# Mutations of a minibinder against an RNase H family protein

Target sequence, an RNase H family protein from Quatrionicoccus australiensis or possibly one domain of it: MPAKFGSRFAGHILVFSDASEKRHGGQAAVIFADTDEEPQINSRTTPLIGSNEQELQAALFALHHAGADFPGKPLALFCDNLDTVNRLQQAKMHGLGEDPELAQMLAEQQIIGGVLENTVITWIKAHATCRGNTLADHHAALAAA

Starting minibinder, 71 residues: QRKFSMFLELDIDGEDVTVEVPAKYMGGMEYYDPDDPEDRKQIEDFAEAMQERVAGMSDDELKAFARALQQ

Computed backbone of the complex, before any changes:
């Protein structure tokens, strides 16, 4: 339900990411600038790289698009992969010096400086009834087919 | 700043150890209100997910994780 998150994270762009691995890897980013409007949806097909890595790459894919499309705006990123959420939160709180591989991934994904620091990173349960997560799951699965 | 505490049960060397979850491992749950029923369910679902993640760890992984939680 976007209204719940729109109220909780007022002033934030709501960003949902998800990944899938089927025949291929699939990643999706669902971005709500206004919870009463249709979201922006981006997806891509990738090689199989393992589900944890696919989820991390999908989160970075989503940060790239949201950061590029809404520069200077704070973001709220919703992700159902605990390892991704924890790794991004560690980087946000302690800086990227302790995680040089993540720093390289951020640069390769062309994520604008300051985006991660200006993003609230929060976990959501997989297959929640929230429209943003449902759309991200659907489009990641389509891209992975 | 922190509106509530969250704890994990770890089985370290056959002993059950209860560890408080620091902010860096709260998964964004610190932004939710535990007195709101929908937020409370989200917080409880996260705690369950963390407990399941811990249950899947090897002994070496669990010891490393326990050290990270207590820093």

The site spanned the target's helical residues F5, R8, F9, L82, D83, N86, Q90, M93 and H94, strand residues V120, T122 and W123, and loop residue K125. The binder met it with its first helix and the loop containing residues 24 to 32.

All structures came from computation, as did every verdict on whether binding rose, fell or held steady. Each round was compared with the reference, the best design up to that point. Mutations always refer to the binder.

## Round 1: A49I

A49I was predicted to be strongly deleterious. In helix 1, alanine had packed against the target's W123, whereas the isoleucine variant yielded no reliable pose. A larger, branched side chain may not fit so close to the indole ring.

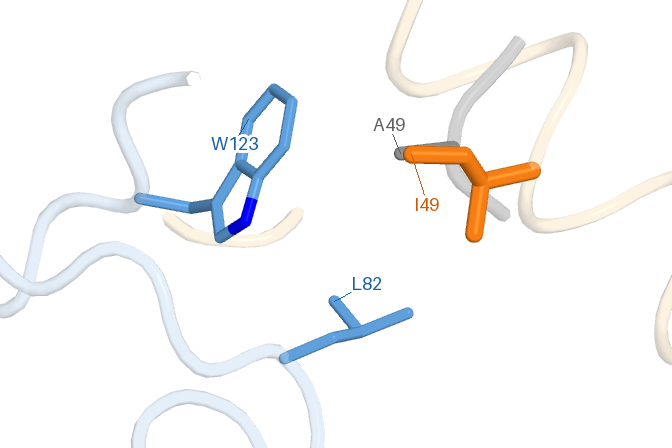
A49I near target L82 and W123, with the old side chain gray, the new one orange and target residues blue. Throughout, dashed lines are the polar contacts of just the one model drawn; the description keeps to bonds found in a majority of the models.

## Round 2: D45I and F46L

Together, D45I and F46L were predicted to diminish binding. These helix 1 neighbors had both rested on target W123, with D45 also reaching K125 and F46 reaching L82. The pair removed a charge and an aromatic ring, but the variant could not be placed confidently and neither mutation could be singled out.

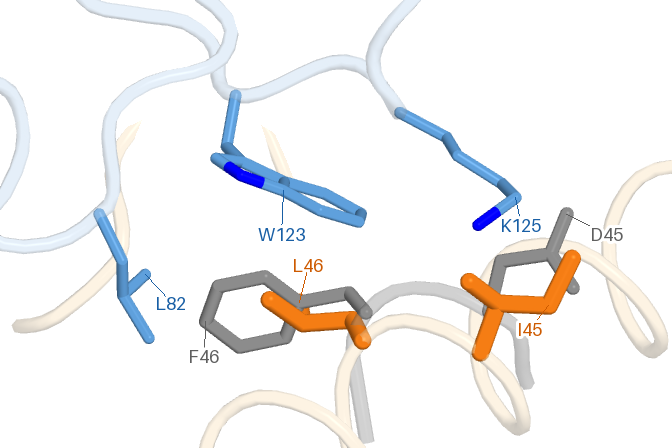
D45I and F46L with target L82, W123 and K125.

## Round 3: M50H

M50H was predicted to be deleterious. Histidine, like methionine, packed from helix 1 onto target L82, but a rigid polar ring probably suits leucine less than a flexible nonpolar chain does. Elsewhere, binder Y25 lost its packing on N86, while Y31 and Y32 gained contact with R8.

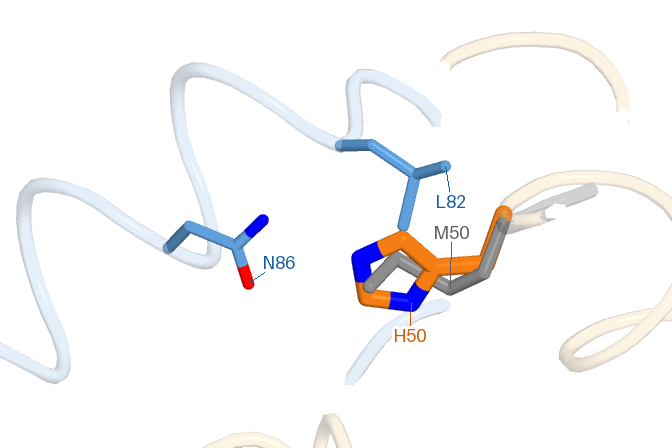
M50H with target L82 and N86.

## Round 4: F46Y

F46Y was predicted to boost binding and became the reference. Tyrosine kept the ring's packing on target L82 and W123, and binder A49 now reached L82 too. The added hydroxyl formed no evident hydrogen bond, so the gain may reflect a snugger seating of the helix.

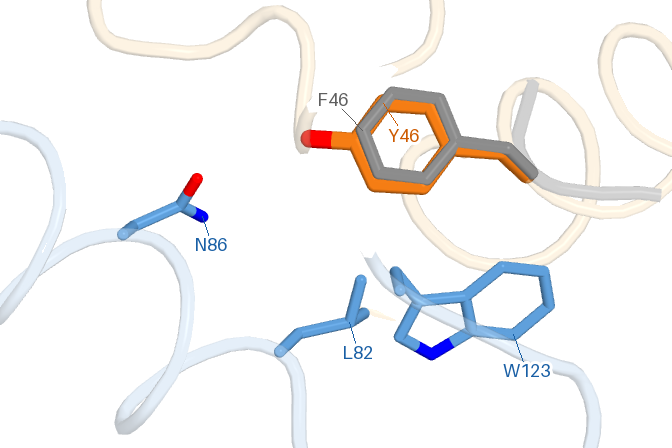
F46Y with target L82, N86 and W123.

## Round 5: Y32L

The prediction for Y32L was weaker binding. This loop tyrosine had packed on target F5 and F9 and hydrogen-bonded to T122, whereas leucine only grazed R8. Binder Y25 gained a hydrogen bond to Q90, but R53 lost its packing on L82. Leucine apparently lacked the reach and polar tip to replace tyrosine.

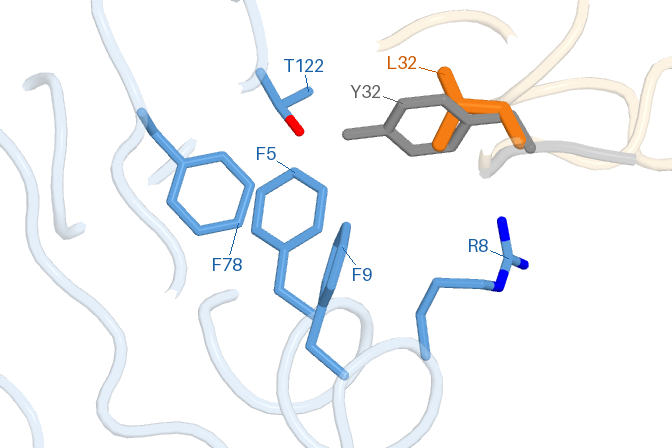
Y32L with target F5, R8, F9, F78 and T122.

## Round 6: K24S and A68G

K24S with A68G was predicted to be beneficial, and both were carried forward. In the loop, K24 had packed on target Q90 and M93; S24 instead made a backbone hydrogen bond to Q89. In helix 2, A68 had lacked a stable contact, while the G68 backbone bonded to H94.

Binder Y25 gained hydrogen bonds to N86 and Q90 and packing on Q89, although G27, Y31 and Y32 lost contacts with W123, V120 and F5, respectively. Smaller side chains may have let the binder settle toward the target's Q89 helix, but the credit could not be divided.

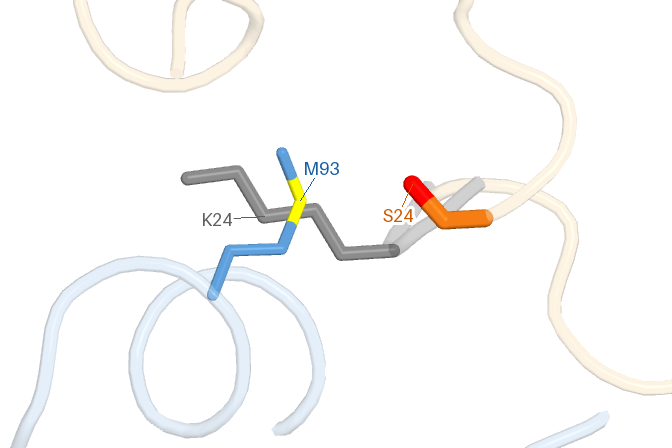
K24S near target M93, with the old binder laid onto the new pose.

## Round 7: M50Q

M50Q was predicted to diminish binding. Methionine by now packed on target L82 and N86; glutamine kept the former contact and hydrogen-bonded to the latter. As with histidine, polarity beside L82 seemed unfavorable, even with a hydrogen bond in return.

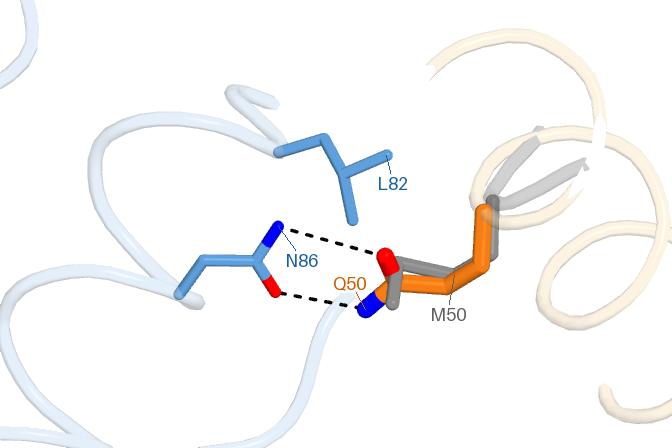
M50Q with target L82 and N86.

## Round 8: D45N

D45N was predicted to be neutral and was not retained. Asparagine packed on target W123 and K125 as aspartate had, and binder K41 no longer lay near the like-charged K125. The negative charge at position 45 thus appeared dispensable when shape and polarity were preserved.

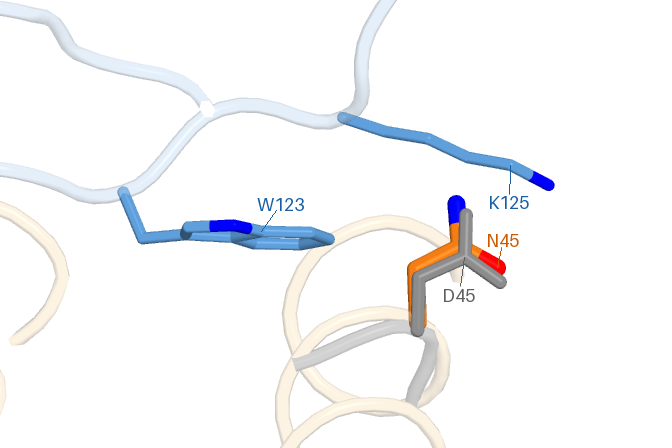
D45N with target W123 and K125.

## Round 9: Y46F

The reversion Y46F was predicted to be deleterious. Both rings packed on target L82 and W123, leaving the difference unexplained by contacts. The preference for tyrosine nevertheless held in a second background.

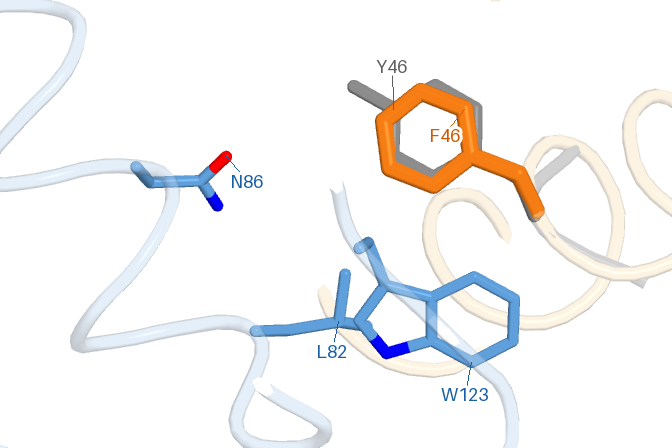
Y46F with target L82, N86 and W123.

## Round 10: R53S and G68H

Combining R53S and G68H was predicted to diminish binding sharply. In helix 1, arginine had packed on target L82 and D83 and formed a salt bridge with D83; serine scarcely reached either. H68 kept the backbone bond to H94 and added packing on Q90 and H94.

Binder Y32 and Q71 gained contacts, but Y25 lost its hydrogen bond to N86. Uncovering L82 and D83 was a plausible cost, although the histidine could also have contributed.

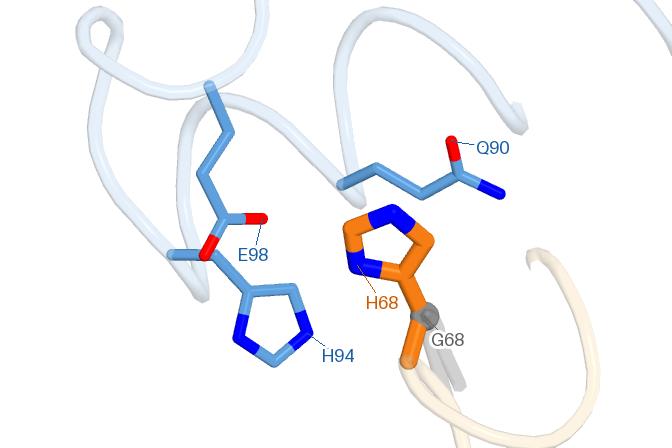
G68H with target Q90, H94 and E98.

## Round 11: S24V

S24V was predicted to be deleterious. Valine preserved the backbone bond to target Q89 and added packing on M93, but binder Y25 lost its hydrogen bond to N86. Extra bulk may have shifted the loop, though the contacts did not establish the cause.

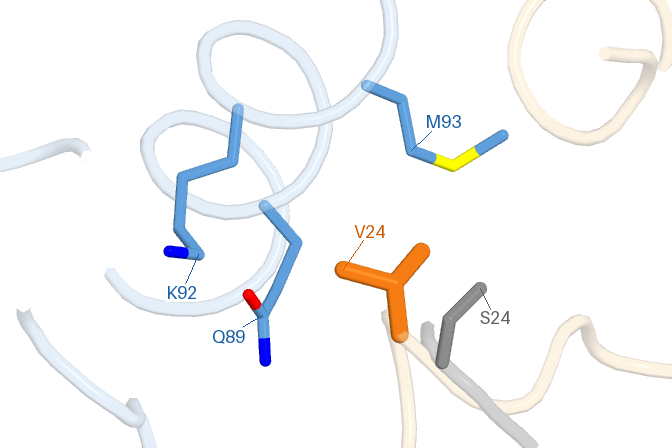
S24V with target Q89, K92 and M93.

## Round 12: Y32F

Binding was predicted to fall with Y32F. Tyrosine packed on target R8 in this reference, whereas phenylalanine lay against F5 and F9. Binder Y31 gained packing on V120, and D36 a salt bridge with R8, so lost contacts offered little explanation. Together with Y32L, the result suggested that the hydroxyl mattered.

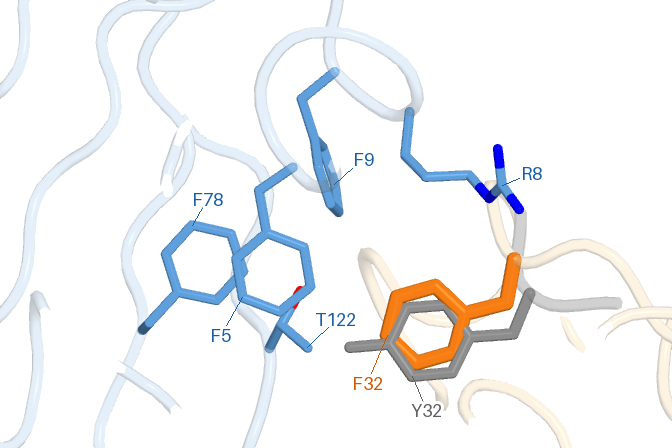
Y32F with target F5, R8, F9, F78 and T122.

## Round 13: M26L

M26L was predicted to leave binding essentially unchanged, and methionine was kept. This loop residue had only brushed target I121, and leucine similarly skimmed Q89 and I121. Binder Y25 lost its hydrogen bond to N86, suggesting that this loss alone need not be costly.

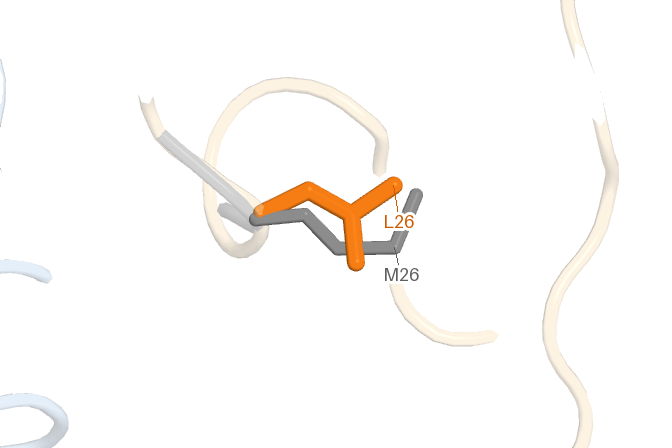
M26L, with no target residue close enough to be drawn.

## Round 14: D45V and R67T

The pair D45V and R67T was predicted to be strongly deleterious. Valine still packed on target W123 and K125, while threonine gave up the marginal contact of R67, in helix 2, with H94. Binder M29 and A49 both lost their packing on W123, although K41 moved away from K125.

Since asparagine was tolerated, a nonpolar, beta-branched residue may suit helical position 45 poorly. However, neither valine nor isoleucine was tested there alone.

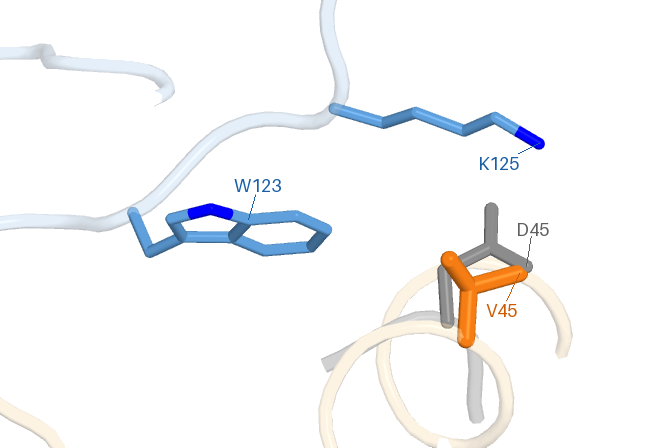
D45V with target W123 and K125.

## Round 15: M26I

A large drop in binding was predicted for M26I. Like methionine, isoleucine made only glancing contact with target I121. Binder Y25, however, lost its bond to N86 and packing on Q89, and G28 its backbone bond to T122, while Y31 gained contacts with R8 and V120. Because leucine was tolerated, branching next to the backbone probably distorted the loop.

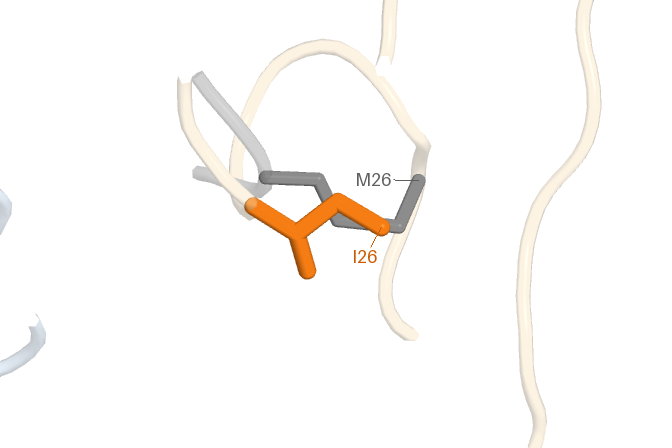
M26I, with no target residue near enough to appear.

## Round 16: R53Y

R53Y was predicted to be beneficial and became the reference. Tyrosine maintained packing on target L82 and D83 and replaced the salt bridge with a hydrogen bond to D83. Binder F65 gained packing on N86 as Y25 lost it, and S24 lost its bond to Q89. The ring may cover L82 better while still offering the carboxylate a donor.

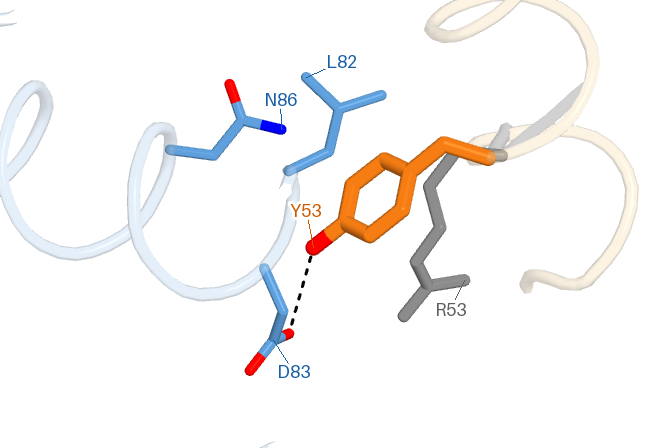
R53Y with target L82, D83 and N86.

## Final design

The best design carried K24S, F46Y, R53Y and A68G. It had a confidently modelled interface and was predicted to bind far better than the starting design.

Final sequence: QRKFSMFLELDIDGEDVTVEVPASYMGGMEYYDPDDPEDRKQIEDYAEAMQEYVAGMSDDELKAFARGLQQ

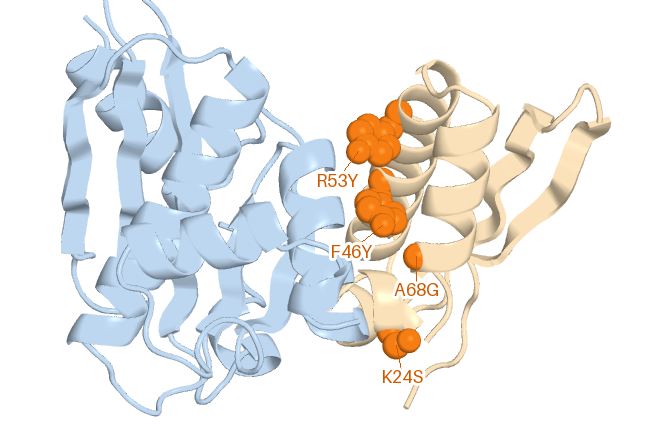
The final complex, with the target pale blue, the binder pale orange and side chains that differ from the start as orange spheres.

## What the target wants from a binder

The predictions favored close coverage of target L82 and W123 by helix 1: tyrosine at binder position 46, a small alanine at 49 and nonpolar methionine at 50. Tyrosine at 53 both packed and hydrogen-bonded to D83, with no need for a positive charge. At 45, either aspartate or asparagine served.

In the binder's loop, the predictions favored tyrosine at 32 and methionine or leucine at 26. The small residues S24 and G68 were favored as a pair. The final model also placed binder Y25 against target N86, Q89, Q90 and M93, and acidic D36, E38 and D39 against K4, with D39 also pairing with R8; these binder positions were never varied.

The predictions argued against isoleucine at 26 or 49, valine at 24, polar replacements at 50 and loss of the tyrosine hydroxyl at 32 or 46. Beta-branched residues at 45 and serine at 53 were disfavored less certainly, having appeared only alongside other mutations.